# Substitutions in a minibinder against a MazG domain protein

The target is the NTP pyrophosphohydrolase MazG putative catalytic core domain-containing protein from Bacteria candidate phyla.

Target sequence: MKSVTNQKMTIEKLVTEYQEISNFLNKRWPLKDKEQQIFARTMKIVEELGELSDEILTSMNLARDSKIARFSQENMQDEFADVFGSLILLAIELNIDITQVMRKKIDFTRERFGIDKKD

Starting binder sequence: SDDEEQRRRKREFIRALQRAIDALDRLLEAVVNAIAVKNDGESSEEEIEEAKENAIDARRDHKEAVRKAKRAFRRLQ

Co-folded model of the target and the binder:
Amino acid sequence: MKSVTNQKMTIEKLVTEYQEISNFLNKRWPLKDKEQQIFARTMKIVEELGELSDEILTSMNLARDSKIARFSQENMQDEFADVFGSLILLAIELNIDITQVMRKKIDFTRERFGIDKKD
Amino acid sequence: SDDEEQRRRKREFIRALQRAIDALDRLLEAVVNAIAVKNDGESSEEEIEEAKENAIDARRDHKEAVRKAKRAFRRLQ
């Protein structure tokens, strides 16, 4: 029996799968135009950041007792994934090439801070 | 007209989304403050509880603003 956690995820596979999710969402809940699609994705980011903040507070015992009692690290990880996925979905609506942009940003950051100096 | 009604609904949605963004901003400020107060060695238990209650209130306000934005968005459909 294979565990799903043993499957490797590349950024290219991640982006490809989120493109498929974006296509599904746009077919299932068609929106009038690109502006509405961008606004819908923005609204989701706003919602999910609030959900993640809720989990952060809960993890630090800064929430109601009933919520603290139900806290799990997995719930917080799920909300992080929701935030990250909502950003990916917005980037897709904006026609941002996530893989290319991230490669460029990482290269720039490594150069700026000298991170590639090994041995 | 139908165009005028659609423009009005769009403006309502945009304002609701802006309010949800403002509520998120206040929530994030409350989160940072609650953590800072909790971790400050000089904070009283009353100060920690007040910061916790402010964050809870900000979270409730954020949830309601998001709910309103979702409703306004659905009406725009």

All structures and binding outcomes described here are computational predictions, and none comes from an experiment.

## 1. A34Y and H62Q

In the starting design, the first parent, binder Ala34 grazes target Leu57 and Leu62. Binder His62 lies against target Val46, Glu47 and Gly50 and hydrogen-bonds to the Val46 backbone. The predicted effect of A34Y with H62Q is weaker binding.

Tyr34 rests on target Leu62, but binder Lys38 loses that contact, and Gln62 makes no hydrogen bond. Either loss could contribute, and the parent is kept.

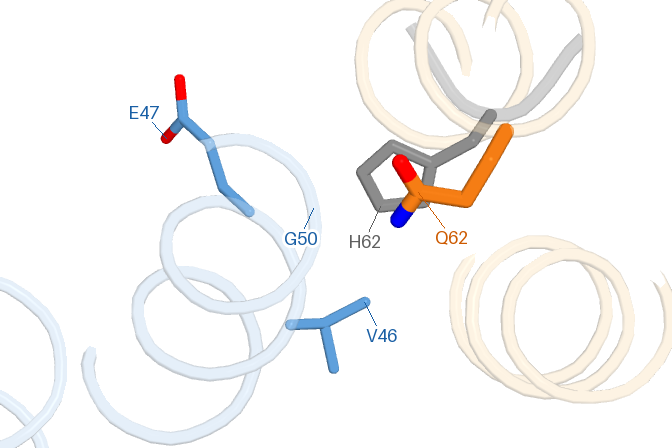
H62Q, with the old side chain in gray, the new one in orange, and target Val46, Glu47 and Gly50 in blue. Dashes in these pictures mark polar contacts in a single prediction; the text follows the consensus of the predictions, so the two can differ.

## 2. K70F and F73Y

Binder Lys70 touches target Met43 and forms a salt bridge with target Glu47, while binder Phe73 sits among target Leu31, Ala40 and Met43. Computationally, the mutant carrying K70F and F73Y binds less favorably than the parent.

Both new rings keep these neighbors, but the salt bridge is gone. Leaving the target's carboxylate without its positive partner is a plausible cost, as is adding a hydroxyl to a nonpolar site.

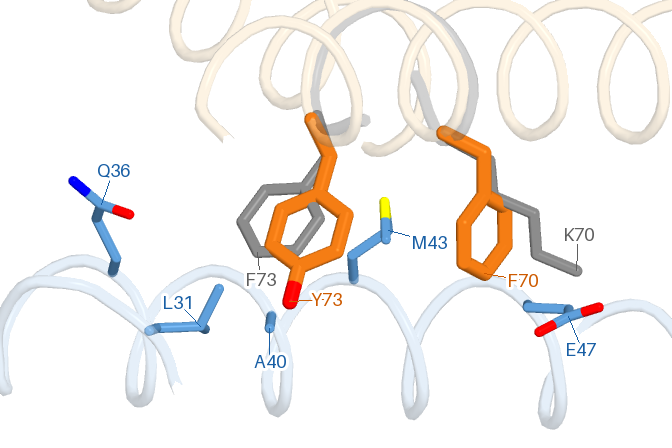
F73Y and K70F beside target Leu31, Ala40, Met43 and Glu47.

## 3. F13W and A55V

Binder Phe13 contacts target Phe39 and Met43, and binder Ala55 contacts target Leu57. For F13W with A55V, the predicted outcome is a loss of affinity.

Trp13 stays on target Phe39 but trades Met43 for Gln36 and Ala40. Val55 still meets target Leu57, while nearby contacts with target Ala63 are lost. The larger side chains may disturb an already close fit.

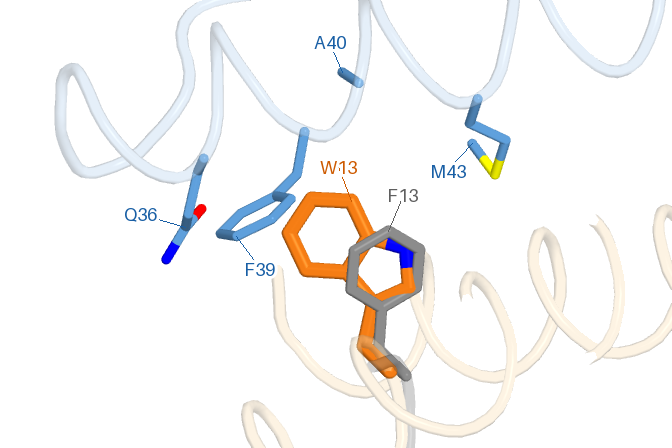
F13W among target Gln36, Phe39, Ala40 and Met43.

## 4. R59K and R60E

Binder Arg59 forms salt bridges with target Glu51 and Asp54, whereas binder Arg60 has no consistent partner. R59K with R60E is predicted to strengthen binding, and this mutant becomes the parent.

Lys59 pairs only with target Asp54, and Glu60 makes no lasting contact, so the contacts do not explain the gain. A negative charge at position 60 may be better suited to the nearby target Arg64.

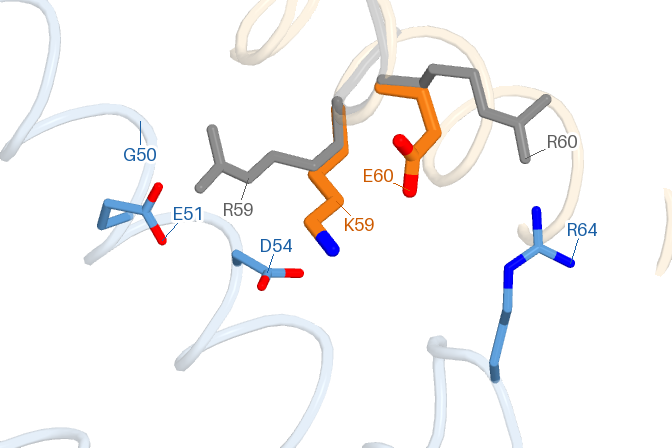
R59K and R60E near target Glu51, Asp54 and Arg64.

## 5. Q6H, F13M and V31I

Binder Gln6 brushes target Lys32, while binder Phe13 and Val31 rest on target Phe39 and Leu57, respectively. With Q6H, F13M and V31I, the mutant is computed to bind far less favorably than the parent.

His6 remains peripheral and Met13 keeps target Phe39. Ile31 adds target Ser53, but binder Leu27 leaves target Gly50. The loss of ring-to-ring packing at position 13 may matter, although it is not tested alone.

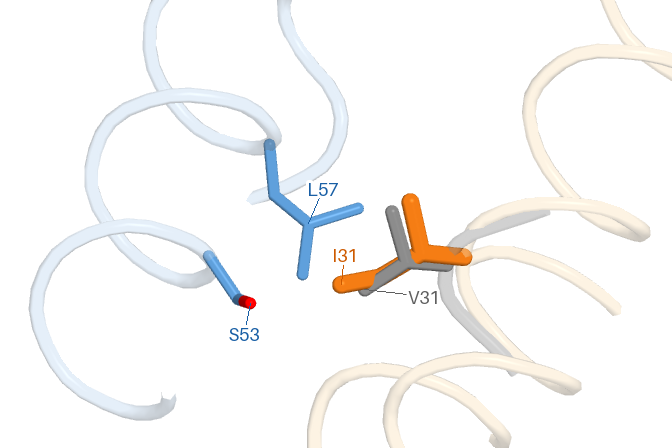
V31I against target Ser53 and Leu57.

## 6. A20L and K59R

Binder Ala20 only just reaches target Val46, and binder Lys59 pairs with target Asp54. The prediction for A20L with K59R is a large loss of affinity.

Leu20 settles on target Val46 and Arg59 regains target Glu51, but binder Ile14 leaves target Phe39, and binder Leu17 leaves target Phe39 and Met43. The added bulk at position 20 may prop the first helix away from this hydrophobic patch.

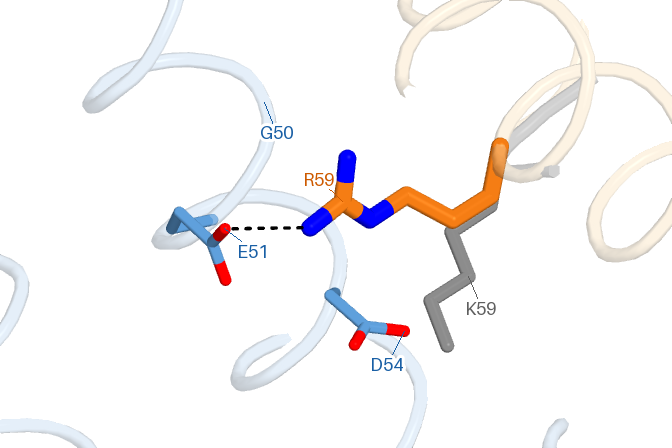
K59R near target Gly50, Glu51 and Asp54.

## 7. K52L and L76T

Binder Lys52 lies along the target loop at Leu62 and Ala63 and hydrogen-bonds to the Ala63 backbone. Binder Leu76 touches target Gln36. The expected effect of K52L with L76T is weaker binding.

Thr76 gains hydrogen bonds to target Lys32 and Gln36. Leu52 still lies against the loop, but its side chain cannot donate a hydrogen bond, which may loosen this end of the interface.

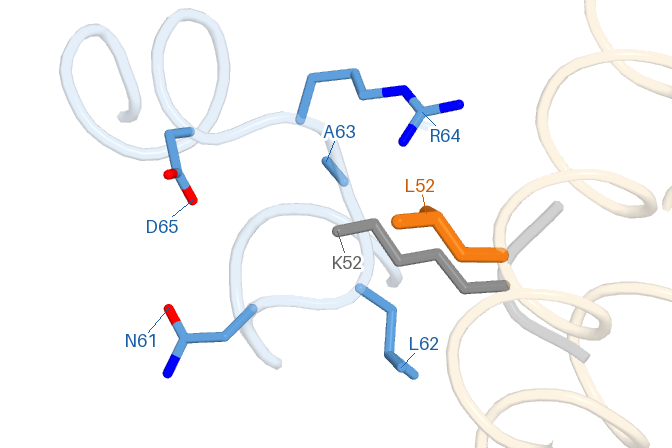
K52L at the target segment from Asn61 to Asp65.

## 8. I48V, K52F and K59R

Binder Ile48 grazes target Leu62, binder Lys52 holds the target loop, and binder Lys59 pairs with target Asp54. In the model, I48V, K52F and K59R together make binding less favorable than in the parent.

Val48 falls out of reach, and Arg59 adds contacts with target Gly50 and Glu51. Phe52, like leucine, keeps the packing but not the bond to target Ala63, suggesting that nonpolar contact alone serves this loop less well.

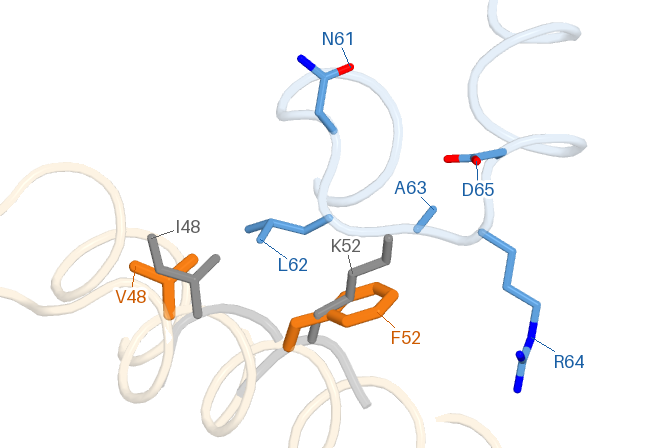
K52F and I48V near target Leu62, Ala63 and Arg64.

## 9. L24G, I56V and Q77H

Binder Leu24 sits on target Val46 and Leu49, and binder Ile56 on target Ala63 and Arg64. Binder Gln77 brushes target Pro30 and Leu31. For L24G, I56V and Q77H, a large loss of affinity is predicted.

Gly24 loses the packing, Val56 only skims target Arg64, and His77 stays marginal. Stripping away hydrophobic surface is the probable cause, and glycine may also destabilize the helix.

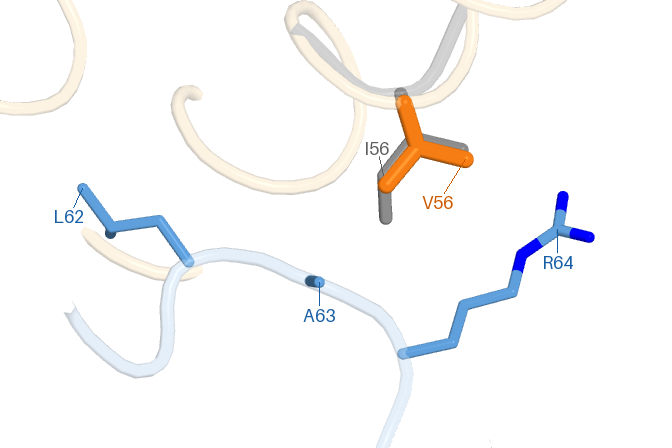
I56V beside target Leu62, Ala63 and Arg64.

## 10. V31M and E47D

Binder Val31 touches only target Leu57, and the binder's own Glu47 makes no regular contact. V31M with E47D is expected to strengthen binding, and both substitutions are carried forward.

Met31 spans target Ser53, Ile56 and Leu57, and binder Ala34 closes onto target Leu62. Because Asp47 remains off the interface, the reach of the long, flexible methionine is a possible explanation, though its effect is not isolated.

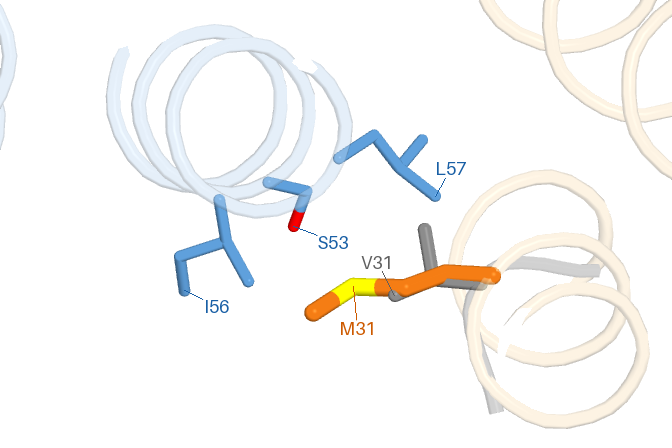
V31M with target Ser53, Ile56 and Leu57.

## 11. F13S, L24M and Q77H

In this parent, binder Phe13 contacts target Phe39 and Met43, binder Leu24 contacts target Val46 and Leu49, and binder Gln77 contacts target Leu31. Computationally, the mutant with F13S, L24M and Q77H binds far less favorably.

Ser13 no longer reaches the target, and Met24 shifts from target Val46 toward Gly50. His77 hydrogen-bonds to the target Pro30 backbone, which apparently cannot offset the lost hydrophobic packing.

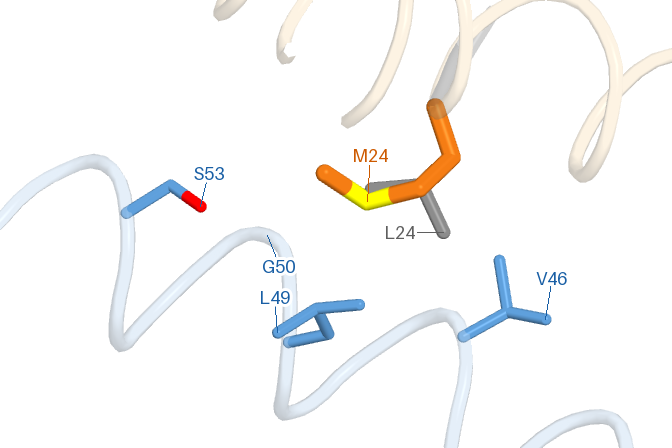
L24M among target Val46, Leu49, Gly50 and Ser53.

## 12. I14L, D25E and H62Q

Binder Ile14 touches target Phe39, and binder Asp25 has no stable partner. Binder His62 bonds to the target Val46 backbone and lies against target Glu47 and Gly50. The predicted outcome of I14L, D25E and H62Q is a gain of affinity, making this mutant the parent.

Leu14 keeps target Phe39, Glu25 stays free, and Gln62 retains the hydrogen bond without the ring's packing. These contacts do not account for the gain. H62Q also appears in mutant 1, so the loss there may reflect Tyr34 or the missing hydrogen bond.

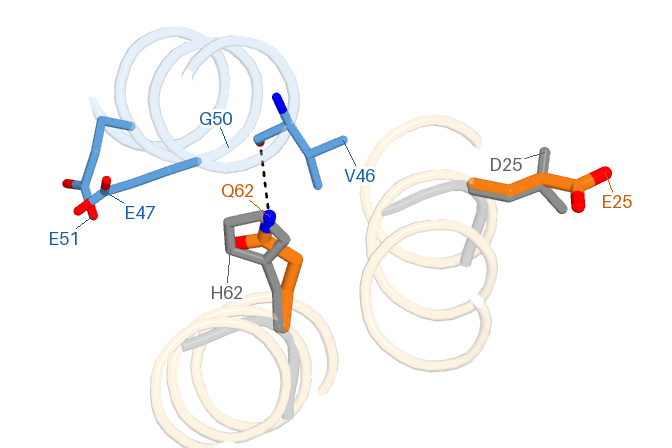
H62Q and D25E with target Val46, Glu47, Gly50 and Glu51.

## 13. I21V, K52V and K70Y

Binder Ile21 skims target Val46, binder Lys52 bonds to target Ala63, and binder Lys70 pairs with target Glu47. The predicted effect of I21V, K52V and K70Y is much weaker binding.

Val21 changes little, Val52 loses the backbone bond, and Tyr70 replaces the salt bridge with a hydrogen bond. Together with mutants 2, 7 and 8, this suggests that the amino groups of both lysines matter.

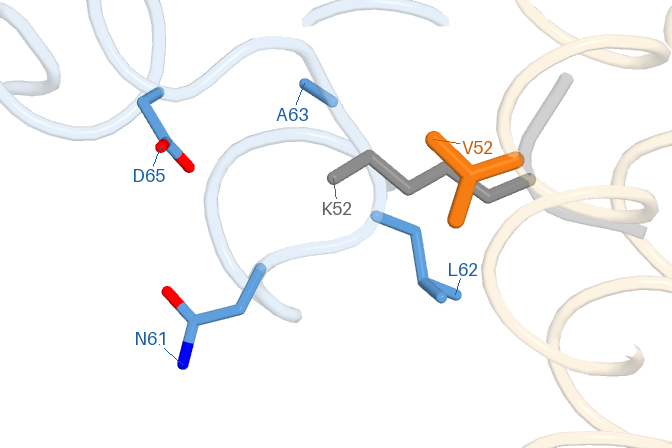
K52V beside target Asn61, Leu62, Ala63 and Asp65.

## 14. K10Q and I56T

Binder Lys10 forms a salt bridge with target Glu35, and binder Ile56 rests on target Ala63 and Arg64. The mutant carrying K10Q and I56T is modelled to bind far less favorably than the parent.

Both new residues make only glancing contacts, and binder Lys52 lets go of target Ala63. The interface probably suffers from losing a charge pair and its hold on the loop at once.

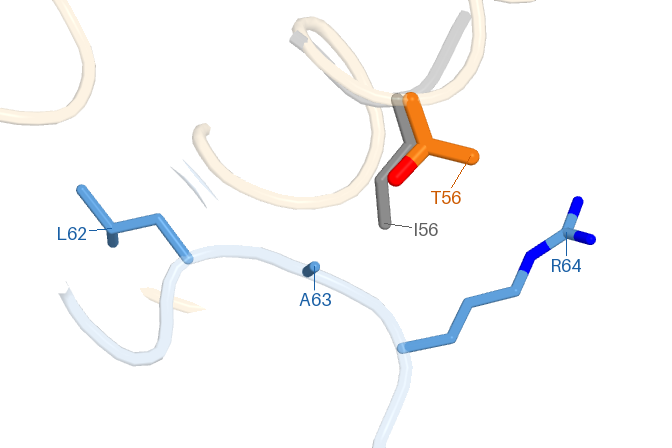
I56T near target Leu62, Ala63 and Arg64.

## 15. I48V and A55E

Binder Ile48 has no lasting contact in this parent, while binder Ala55 sits against target Leu57. For I48V with A55E, the prediction is a large loss of affinity.

Val48 remains clear of the target. Glu55 still touches target Leu57 but brings a negative charge close to target Asp54, so repulsion in a partly nonpolar site is the likely cause.

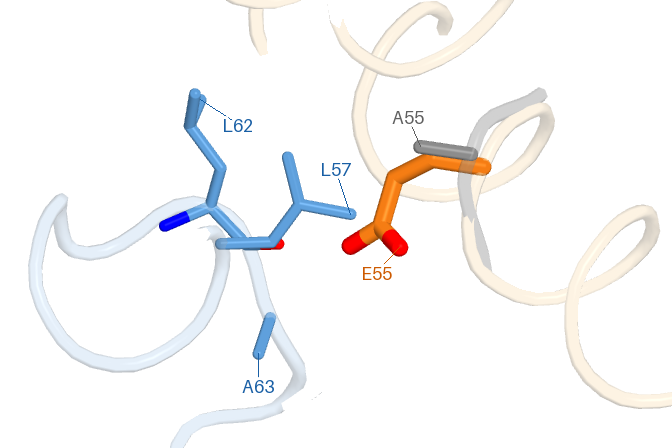
A55E beside target Leu57, Leu62 and Ala63.

## 16. M31V and K59R

Binder Met31 spans target Ser53, Ile56 and Leu57, and binder Lys59 lies against target Asp54. M31V and K59R, which restore the starting residues, are expected to leave binding about the same, and the parent is kept.

Val31 reaches only target Leu57, while Arg59 touches target Gly50 and forms a salt bridge with target Asp54. The changes may offset each other, or both positions may simply tolerate either residue.

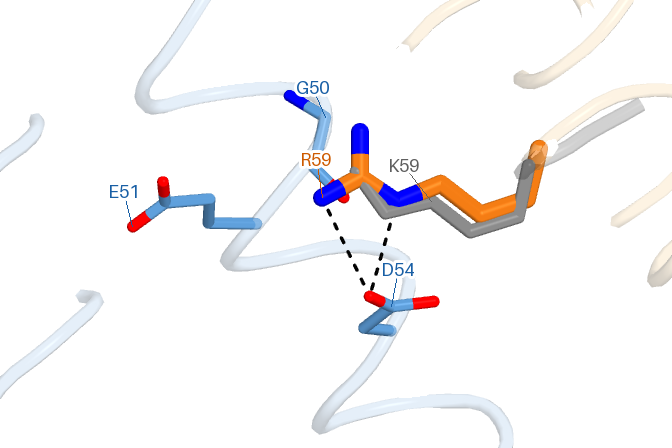
K59R with target Gly50, Glu51 and Asp54.

## 17. F13V and L24M

Binder Phe13 rests on target Phe39, and binder Leu24 on target Val46 and Leu49. With F13V and L24M, computed binding is far less favorable than the parent's.

Val13 scarcely reaches target Phe39. Met24 again exchanges target Val46 for Gly50, which binder Leu27 loses. As in mutant 11, a smaller residue at position 13 accompanies L24M, so either could be responsible.

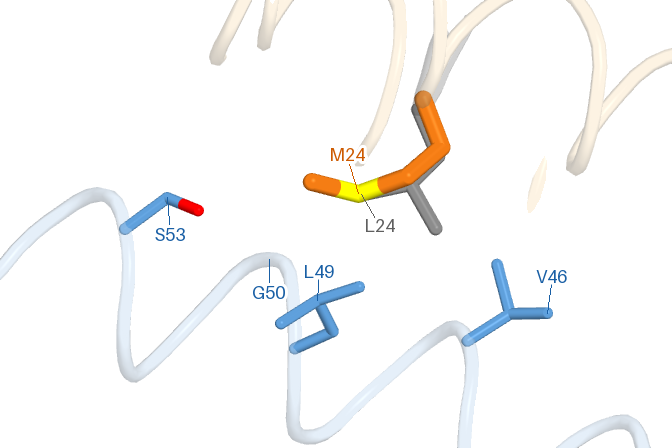
L24M near target Val46, Leu49, Gly50 and Ser53.

## 18. L27F and K52R

Binder Leu27 covers target Gly50 and Ser53, and binder Lys52 engages target Leu62 and Ala63. The predicted outcome of L27F with K52R is a loss of affinity.

Phe27 extends to target Asp54 and Leu57, and Arg52 keeps the backbone bond while adding a salt bridge with target Asp65. However, binder Ala34 and Ala55 lose their contacts, so the larger side chains may hold the surfaces apart.

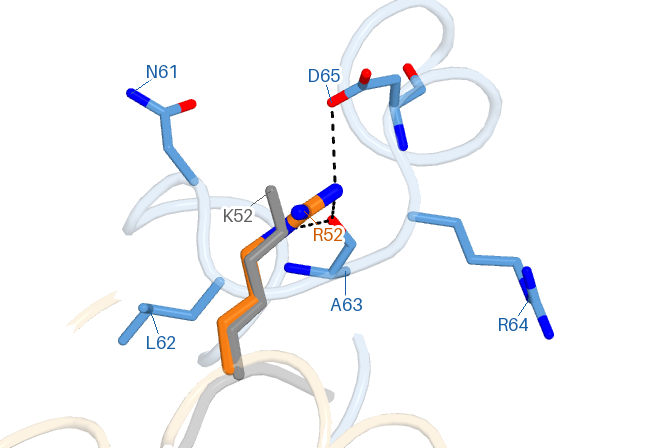
K52R at the target segment from Asn61 to Asp65.

## 19. E60Q and Q62N

In this parent, binder Glu60 forms a salt bridge with target Arg64, and binder Gln62 bonds to the target Val46 backbone. E60Q with Q62N is expected to weaken binding.

Both interactions disappear, and Asn62 merely brushes target Gly50. Presumably glutamine lacks the charge needed at position 60, and asparagine the length needed at position 62.

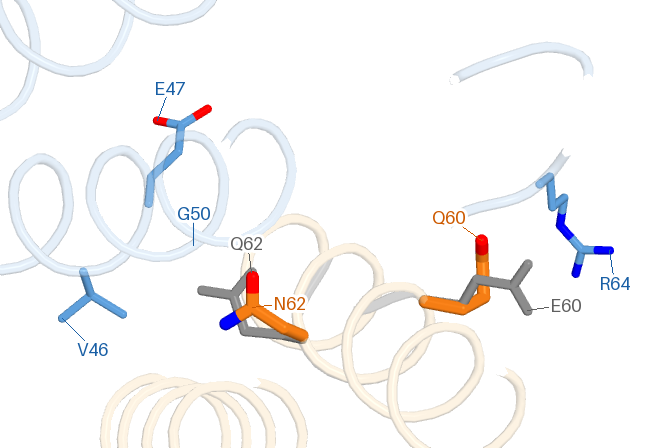
Q62N and E60Q with target Val46, Glu47, Gly50 and Arg64.

## The resulting design and what the predictions favor

The best design is mutant 12, which carries I14L, D25E, V31M, E47D, R59K, R60E and H62Q. It is predicted to bind far better than the starting design, and its interface is modelled with confidence.

Final binder sequence: SDDEEQRRRKREFLRALQRAIDALERLLEAMVNAIAVKNDGESSEEDIEEAKENAIDAKEDQKEAVRKAKRAFRRLQ

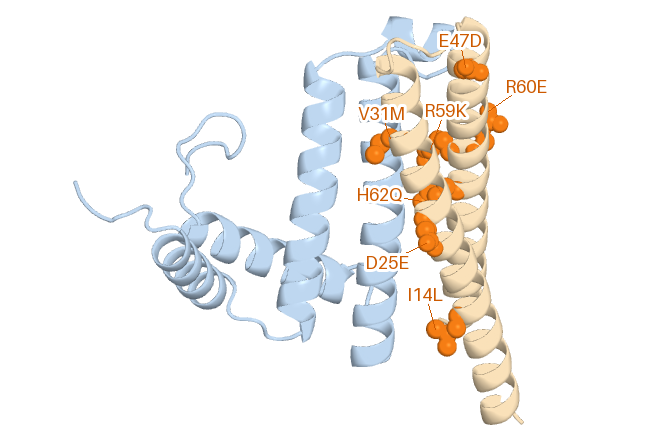
The final complex, with the target in pale blue, the binder in pale orange and the side chains that differ from the start as orange spheres.

Because every mutant combines substitutions, preferences at single positions are inferences. On the binder's first helix, the predictions favor a hydrophobic stripe running along the target from Phe39 to Leu57. It has phenylalanine at 13, leucine at 14, 17, 24 and 27, and methionine or valine at 31. On the second helix, Ile56 supports the target loop, and Phe73 covers target Leu31, Ala40 and Met43.

Around this core, the predictions favor complementary charges. Binder Lys10, Lys70 and Glu60 face target Glu35, Glu47 and Arg64, respectively, and lysine or arginine at 59 faces target Asp54. Binder Lys52 and Gln62 supply hydrogen-bond donors long enough to reach the target backbone.

The predictions disfavor shrinking the binder's hydrophobic residues at 13, 24 and 56, removing the lysine charges at 10, 52 and 70, and placing an acid at 55. Added bulk at 13, 20, 27, 34 or 55 also accompanies weaker predicted binding, probably because the new contacts come at the expense of existing ones.